Biochemist: The target is cell division protein ZapA from Candidatus Kinetoplastibacterium: MKQIDVSILGRDYSLVCSESEKDNLISAVSYVNDLASQIQEKSKSYTNERVAVMVALQIAGELMGTKISDKSSIIEGVSIGEIREKIDSISLRIESILKK

The starting antibody Fv is: VH: EVQLVESGGGLVQPGGSLRLSCAASGFTFSKYSMSWVRQAPGKGLEWVATIYSGIDKTYYLDSVKGRFTISRDSSKNTLYLQMNSLRAEDTAVYYCAPIGLSYENYWGQGTLVTVSS VL: DIQMTQSPSSLSASVGDRVTITCKASQNIYTRLAWYQQKPGKAPKTLIYLAKFLATGVPSRFSGSGSGTDFTLTISSLQPEDFATYFCLQALRAPLTFGQGTKVEIK

In silico complex, binder last:
């Protein structure tokens, strides 16, 4: 078992994994940090909790939206910008729900 | 805007050493994973080393392990590549870039390293 | 290590043609793939990140698709300034690996 110390959104975590899974875990942490940095640059007023939710939704949207986007690529010439706008629209709807 | 400027390249004999620098402006350097990528004359792109954000971890191309060290100085917003025991096959243009993890679309213009006896 | 196989190695096409370049990963890289453009004597330029998102300033005629192991870069209507070599990169984990490149020549 291998302990890996990481920082995500200003907090420290000690994660444990098998030696064979170490490189995958490091890649996953880097991916989360990359997405978090992108979201923070675009929305500097977001709290860390909100950034974390947006990261989770962007990853989930890529998992499910990638499969939907691949099939909806029947729409010839649809730009990645249009796909990004759809993701942003989902984010805005989620924001309205989270306002309480 | 983001700017990356590589420096420190030059002509060196086999077995010699060079230290490459990459000065960044327009973003907080330490929040992003940074990489060195090289290109030998007439060849494709080859990844050399990465230092990951949020993790105290560096990774290297097998052929440069033990000879090259990637590092950064957050106070100077600068990435480094220390290259020791240089070989002729290390001859290339060296680029720094936030590749592989991101939306950053800037590359520096590169710095040429020539290793020749 | 993750191998990236890019095809074709080169192609010639006319202005206005639809051009497709493919990249295959030797194992699942999810959407952790980027595309780069490089013109002779110049530094690479980021075109696509996370398989499908355009980098800043990239024209909408460029698009990326795919996930898992099979990825595609498409230029919907080739322009004279698109003469370049294109590289894919797997960004899932180190060692990061580039495809060998595709040289696009305009007739």
């Amino acid at each position: 078992m291998k302990q890996i110390d990481v920082s995500i959104l200003g907090r420290d975590y000690s994660l444990v994994c098998s030696e064979s899974e170490k490189d995958n875990l490091i890649s996953a942490v880097s991916y989360v940090n990359d997405l978090a940095s992108q979201i923070q640059e675009k929305s500097k007023s977001y709290t860390n909790e909100r950034v974390a939710v947006m990261v989770a939704l962007q990853i989930a949207g890529e998992l499910m939206g990638t499969k939907i986007s691949d099939k909806s690529s029947i729409i010839e010439g649809v730009s990645i910008g249009e796909i990004r706008e759809k993701i942003d629209s989902i984010s805005l709807r989620i924001e309205s729900i989270l306002k309480k | 805007e983001v700017q990356l400027v590589e420096s420190g390249g030059g002509l060196v004999q086999p077995g010699g050493s060079l230290r490459l620098s990459c000065a960044a402006s327009g973003f907080t350097f330490s929040k992003y994973s940074m990489s060195w990528v090289r290109q030998a004359p007439g060849k494709g792109l080859e990844w050399v080393a990465t230092i990951y954000s949020g993790i105290d971890k560096t990774y290297y191309l097998d052929s440069v392990k033990g000879r090259f060290t990637i590092s950064r100085d957050s106070s100077k917003n600068t990435l480094y590549l220390q290259m020791n025991s240089l070989r002729a096959e290390d001859t290339a243009v060296y680029y720094c870039a936030p590749i592989g993890l991101s939306y950053e679309n800037y590359w520096g213009q590169g710095t040429l390293v020539t290793v020749s006896s | 290590d993750i191998q990236m196989t890019q095809s074709p190695s080169s192609l010639s096409a006319s202005v206005g043609d639809r051009v497709t370049i493919t990249c295959k990963a030797s194992q699942n890289i999810y959407t952790r793939l980027a595309w780069y453009q490089q013109k002779p004597g110049k530094a690479p330029k980021t075109l696509i990140y996370l398989a499908k998102f355009l980098a800043t300033g990239v024209p909408s005629r460029f698009s990326g698709s795919g996930s898992g192991t099979d990825f595609t870069l498409t230029i919907s209507s080739l322009q004279p300034e698109d003469f370049a070599t294109y590289f894919c990169l797997q960004a899932l984990r180190a060692p990061l690996t580039f495809g060998q490149g595709t040289k696009v020549e305009i007739k």

Structural biologist: All the structures and outcomes we discuss are computed predictions, not measurements.

Biochemist: Numbering each chain sequentially, suppose heavy-chain K57R is present. Does the antibody become a poorer binder?

Structural biologist: No, it is predicted to be about as good as before. Both side chains rest against target Ile26. Lysine also sits near the like charge of target Lys22, which arginine avoids without evident benefit. The starting design remains the incumbent, our best so far.

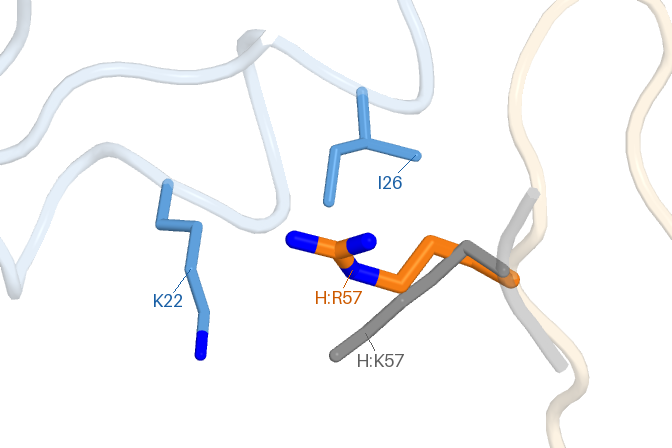
Heavy-chain K57R beside target Lys22 and Ile26, with the old side chain gray, the new one orange and target residues blue. In every panel, a dashed line is a polar contact in that particular model; the discussion ignores those that don't recur across predictions.

Biochemist: Does heavy-chain I55N/Y103H with light-chain R32S/R93S reduce affinity?

Structural biologist: Yes, predicted affinity decreases, so the incumbent stays. Heavy-chain Ile55 originally lies against target Val6, Ile26 and Val29, and heavy-chain Tyr103 against target Gln38. The light-chain arginines cover target Tyr31, Asp23 and Asn24. Smaller or more polar replacements may sacrifice that packing, but this candidate has no reliable pose to confirm it.

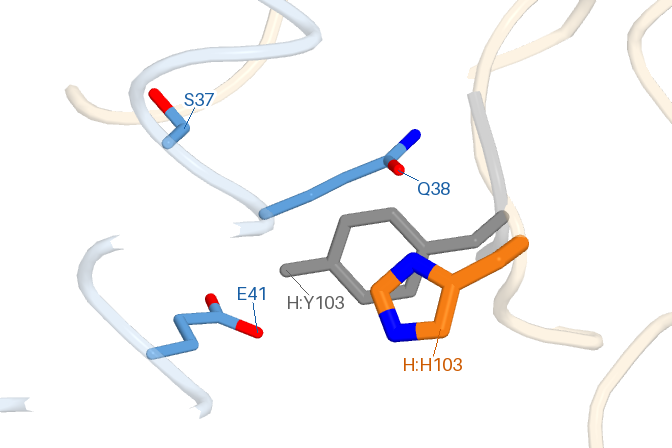
Heavy-chain Y103H, overlaid on the earlier pose, near target Ser37, Gln38 and Glu41.

Biochemist: Is heavy-chain L101F/S102P with light-chain K52L/L92V expected to increase affinity?

Structural biologist: No real change is expected, and none is kept. The pose shifts, with heavy-chain Phe101 reaching target Leu35 as well as Asp34, and heavy-chain Pro102 only grazing the surface. Light-chain Leu52 settles against target Gly65. Light-chain Val92 retains the hydrogen bond to target Ser27, which uses the binder's backbone.

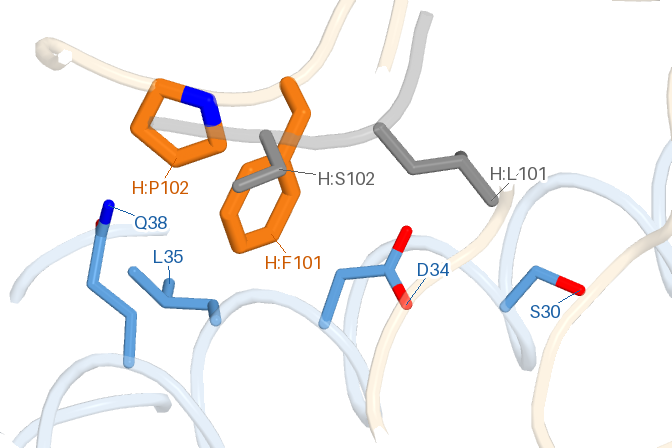
Heavy-chain L101F/S102P with target Ser30, Asp34, Leu35 and Gln38.

Biochemist: Is the binder improved by heavy-chain S53H?

Structural biologist: It appears not; predicted binding hardly changes. Serine only brushes target Asn33, whereas histidine lies against it and adds a backbone hydrogen bond. The extra contact brings no clear advantage, so the incumbent stands.

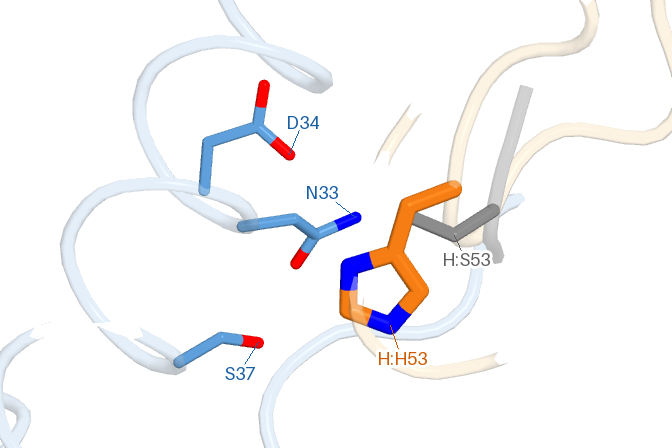
Heavy-chain S53H with target Asn33, Asp34 and Ser37.

Biochemist: What happens to binding with light-chain L96Y?

Structural biologist: Binding is predicted to improve, making this candidate the incumbent. Neither leucine nor tyrosine touches the target consistently here, so the contacts don't explain the gain.

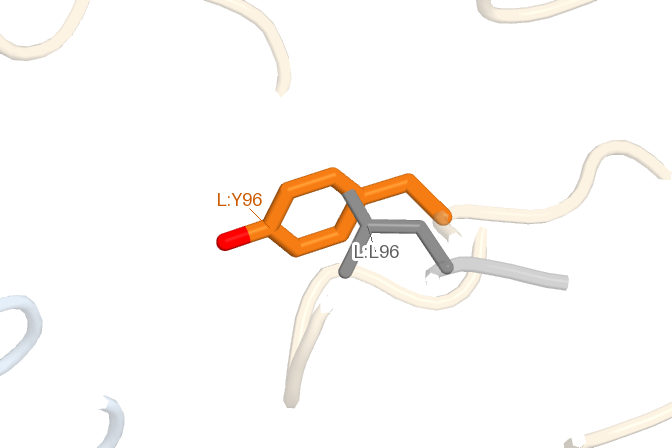
Light-chain L96Y, with no target residue close enough to be drawn.

Biochemist: Suppose heavy-chain S33I/G54W/I55L/S102H is added. Is that a poorer binder?

Structural biologist: Yes, a far poorer one in the prediction, and it is dropped. In the incumbent, heavy-chain Gly54 makes a backbone-to-backbone hydrogen bond with target Ser7, and its neighbor Ile55 meets a largely hydrophobic patch. Heavy-chain Ser33 and Ser102 make only glancing contact. Tryptophan may disturb that close backbone approach, but the candidate cannot be placed reliably and four mutations share the result.

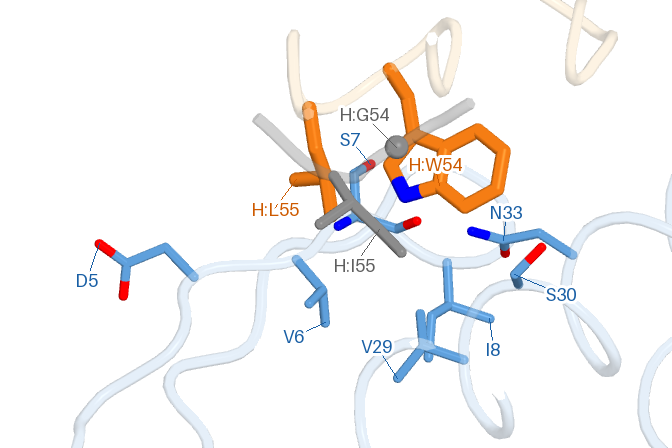
Heavy-chain G54W/I55L, overlaid on the earlier pose, near target Val6, Ser7, Val29 and Ser30.

Biochemist: Does heavy-chain Y52T/S53T/G54H with light-chain L92E reduce affinity?

Structural biologist: Yes, computed affinity falls sharply, and the incumbent holds. With no dependable pose, I can only say what is at risk: heavy-chain Tyr52 against target Ile26 and Ser30, and backbone hydrogen bonds from heavy-chain Ser53, heavy-chain Gly54 and light-chain Leu92 to target Asn33, Ser7 and Ser27, respectively. Losing either the aromatic ring or the glycine could be costly.

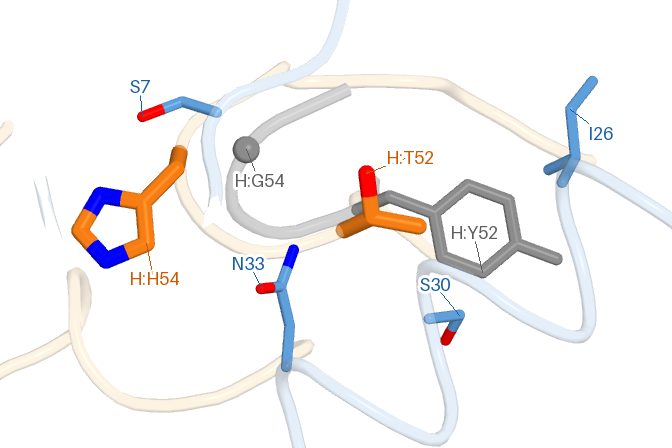
Heavy-chain Y52T/G54H, overlaid on the earlier pose, near target Ser7, Ile26, Ser30 and Asn33.

Biochemist: Should heavy-chain G54I/S102L with light-chain R32I/F53Q increase affinity?

Structural biologist: No; a large decrease is expected, so it is set aside. The pose is again uncertain. In the incumbent, light-chain Arg32 leans on target Tyr31, while heavy-chain Ser102 and light-chain Phe53 scarcely reach the target. All three candidates replacing heavy-chain Gly54 fare very badly, suggesting that pairing with target Ser7 needs glycine's small size or backbone freedom, though none isolates that position.

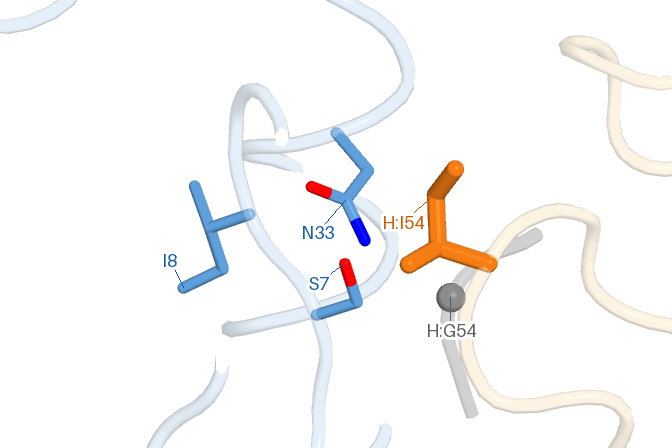
Heavy-chain G54I, overlaid on the earlier pose, near target Ser7, Ile8 and Asn33.

Biochemist: Is the binder improved by heavy-chain Y32E/S102R?

Structural biologist: It appears not; modelled binding worsens, and the incumbent remains. Heavy-chain Tyr32 rests against target Ser37 and Glu41 and hydrogen-bonds to the latter. Glutamate bonds to target Ser37 instead, but brings negative charge near target Asp34 and Glu41. That repulsion plausibly outweighs the closer contact of heavy-chain Arg102 with target Gln38.

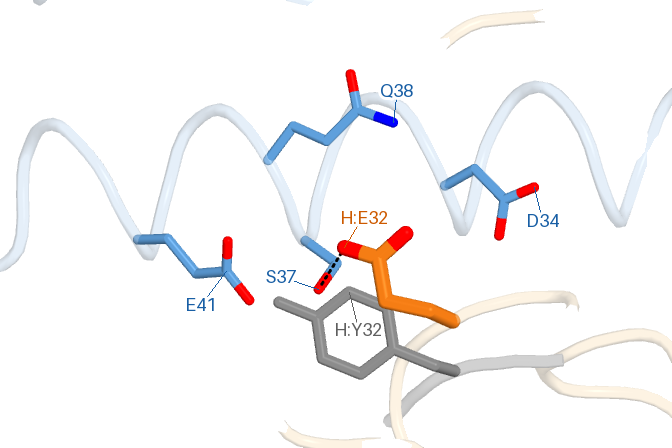
Heavy-chain Y32E with target Asp34, Ser37, Gln38 and Glu41.

Biochemist: What happens when the binder carries heavy-chain K31L?

Structural biologist: Binding is predicted to deteriorate, so lysine stays. The backbone hydrogen bond to target Ser37 survives, but heavy-chain Tyr103 loses its packing against target Gln38. Lysine may also suit this acidic stretch of helix better, although its direct contact doesn't explain the loss.

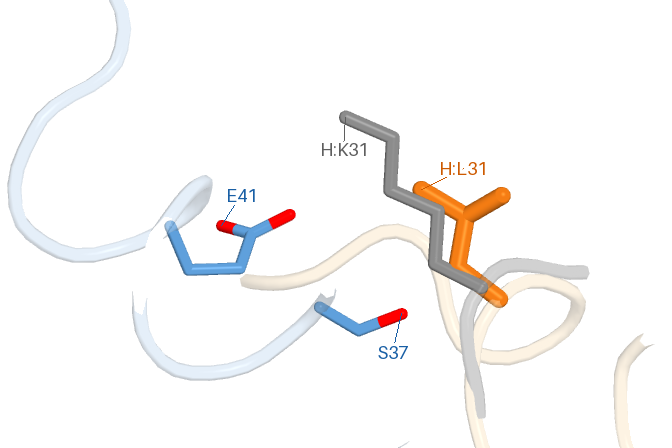
Heavy-chain K31L with target Ser37 and Glu41.

Biochemist: Suppose light-chain L50F/L92D is present. Does binding suffer?

Structural biologist: Yes, this is predicted to be a poorer binder, and neither mutation is kept. Light-chain Phe50 touches target Glu62 in addition to Tyr31, and light-chain Asp92 preserves the backbone bond to target Ser27. Those contacts offer no clear cause; partly burying aspartate's charge or accommodating the larger ring might carry a cost.

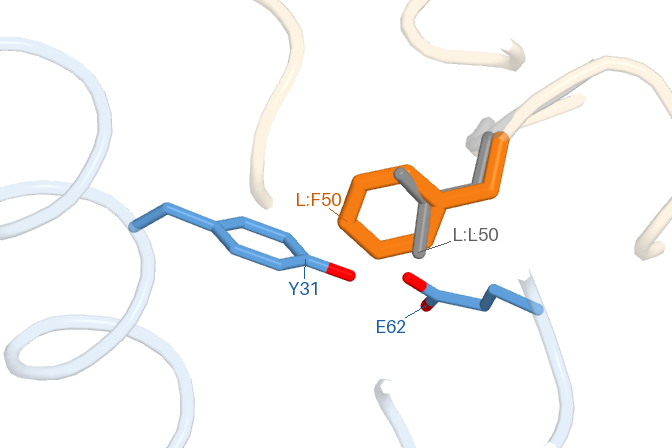
Light-chain L50F near target Tyr31 and Glu62, with the old binder overlaid on the new pose.

Biochemist: Does heavy-chain I55S reduce affinity?

Structural biologist: No, predicted affinity increases, and this becomes the incumbent. Serine gives up isoleucine's packing against target Val6, Ile26, Val29 and Ser30, keeping only light contact. However, heavy-chain Ser33 and Ser53 gain hydrogen bonds to target Ser30, with Ser53 releasing target Asn33. Heavy-chain Tyr52 reaches target Ser27, and heavy-chain Lys57 is no longer close to target Lys22. The smaller residue may let the whole loop sit more favorably.

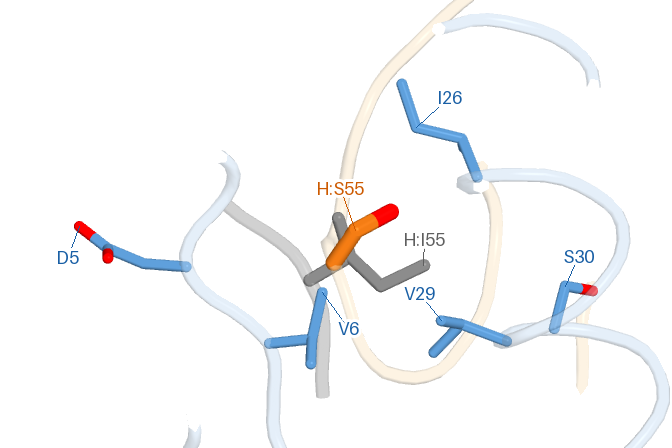
Heavy-chain I55S with target Asp5, Val6, Ile26, Val29 and Ser30.

Biochemist: Is heavy-chain F29V with light-chain L50M expected to increase affinity?

Structural biologist: Yes, an increase is expected, and both join the incumbent. Heavy-chain position 29 has no lasting target contact either way, and light-chain Met50 meets target Glu62 as leucine does in the preceding incumbent. Light-chain Phe53 gains contact with that glutamate, while heavy-chain Tyr103 loses target Lys42. Flexible methionine may help the light chain settle, but the credit cannot be divided.

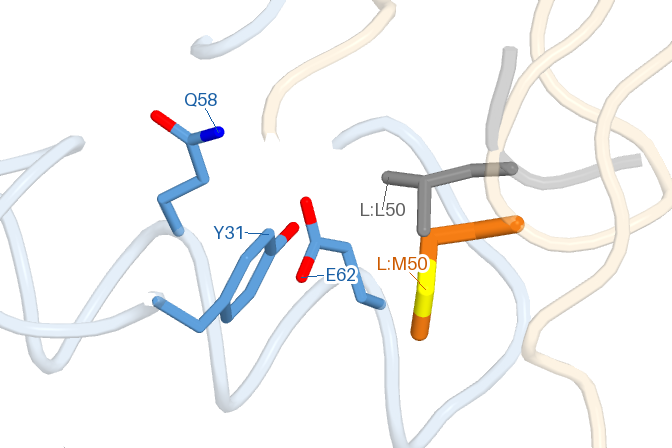
Light-chain L50M with target Tyr31, Gln58 and Glu62.

Biochemist: Is the binder improved by heavy-chain S55I/Y103E?

Structural biologist: It appears not; predicted binding worsens greatly, so the incumbent stays. Heavy-chain Glu103 forms salt bridges with target Lys42 and Lys67, replacing tyrosine's contacts with target Gln38 and Arg84, and heavy-chain Leu101 loses target Asp34. With isoleucine restored, much of the earlier contact pattern returns, including heavy-chain Lys57 near target Lys22. Either mutation could be responsible, and the new salt bridges evidently don't compensate.

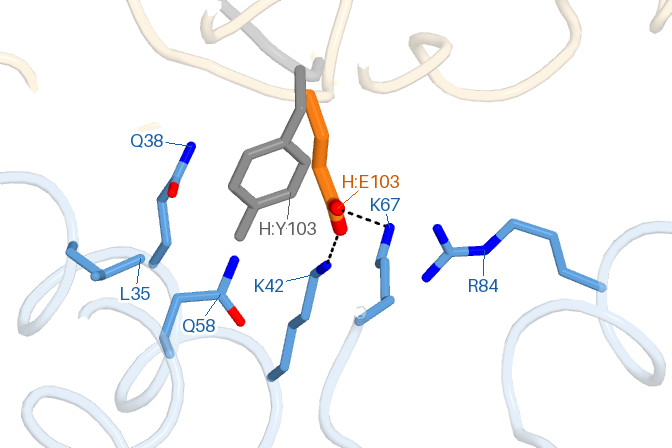
Heavy-chain Y103E with target Gln38, Lys42, Lys67 and Arg84.

Biochemist: What happens with heavy-chain K57L/G100L/S102N/Y103D?

Structural biologist: Binding is expected to improve, and all four are carried forward. Heavy-chain Leu57 keeps contact with target Ile26 without a positive charge. Heavy-chain Leu100 newly skims the helix from target Ser27 to Asp34, while heavy-chain Asn102 makes no steady contact. Heavy-chain Asp103 loses tyrosine's packing but, unlike glutamate, retains the hydrogen bond to target Gln38.

Elsewhere, light-chain Met50 gains target Tyr31 and light-chain Tyr96 bonds to target Ser27, while heavy-chain Tyr52 and Ser53 lose contacts with target Ser27 and Ser30, respectively. The overall fit may be better, but no single mutation can claim the gain.

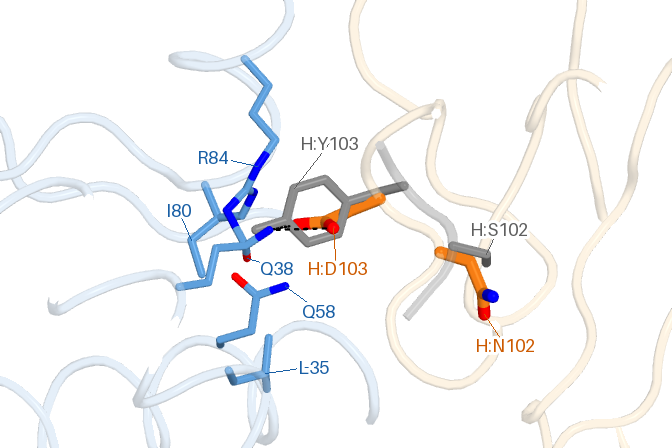
Heavy-chain S102N/Y103D with target Leu35, Gln38, Gln58, Ile80 and Arg84.

Biochemist: Suppose heavy-chain Y59S is present. Is the antibody a poorer binder?

Structural biologist: Yes, it is predicted to be much poorer, so tyrosine stays. Heavy-chain Tyr59 hydrogen-bonds to target Asp23 and lies against both that residue and Ile26. Serine, presumably too short, holds neither. Farther away, heavy-chain Thr28 loses its bond to target Glu41 and heavy-chain Leu101 loses target Leu35, suggesting that the tyrosine helps position the whole antibody.

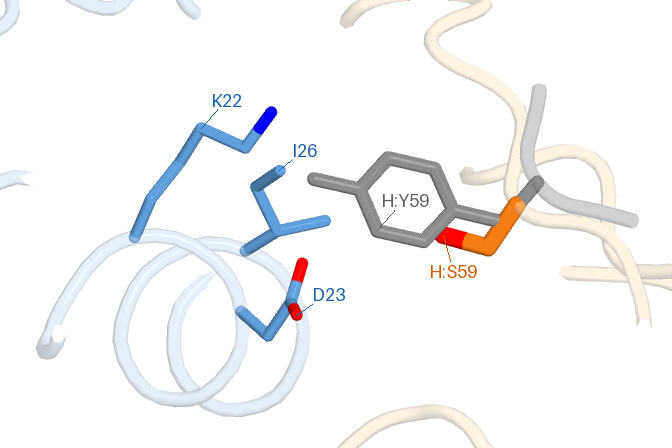
Heavy-chain Y59S with target Lys22, Asp23 and Ile26.

Biochemist: Which design comes out best overall?

Structural biologist: The one carrying heavy-chain F29V/I55S/K57L/G100L/S102N/Y103D and light-chain L50M/L96Y. It is predicted to bind far better than the start, with a confidently modelled interface. Its sequence is: VH: EVQLVESGGGLVQPGGSLRLSCAASGFTVSKYSMSWVRQAPGKGLEWVATIYSGSDLTYYLDSVKGRFTISRDSSKNTLYLQMNSLRAEDTAVYYCAPILLNDENYWGQGTLVTVSS VL: DIQMTQSPSSLSASVGDRVTITCKASQNIYTRLAWYQQKPGKAPKTLIYMAKFLATGVPSRFSGSGSGTDFTLTISSLQPEDFATYFCLQALRAPYTFGQGTKVEIK

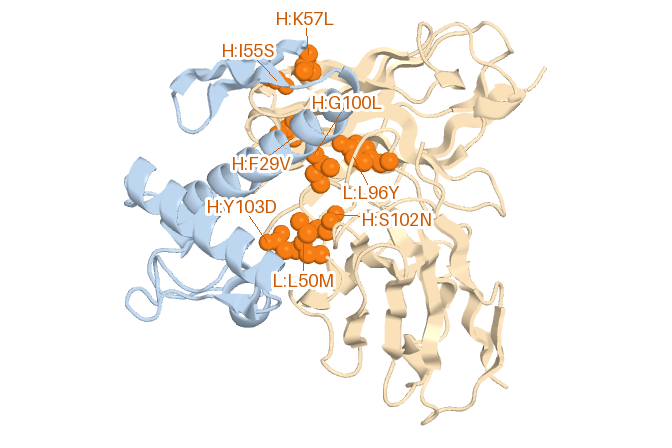
The whole final complex, with the target pale blue, the binder pale orange and side chains that differ from the start as orange spheres.

Biochemist: So what does this target want from a binder?

Structural biologist: The predictions favor packing and hydrogen bonds along the target helix from Asp23 to Lys42. The clearest requirement is heavy-chain Tyr59, whose ring and hydroxyl meet target Ile26 and Asp23. Combined mutations also support keeping heavy-chain Tyr32 against target Glu41, heavy-chain Tyr52 against target Ile26, and heavy-chain Gly54 paired with target Ser7. Small serine is preferred to isoleucine at heavy-chain 55, lysine to leucine at heavy-chain 31, and tyrosine to leucine at light-chain 96.

More tentatively, they favor a hydrogen-bonding partner for target Gln38 at heavy-chain 103, leucine at heavy-chain 57 and methionine at light-chain 50. They argue against bulk at heavy-chain 54, shortening heavy-chain Tyr59, and negative charge at heavy-chain 32, beside target Asp34 and Glu41. Extra contacts, even salt bridges, are no guarantee of better predicted binding, so judge each mutation by what happens across the whole interface.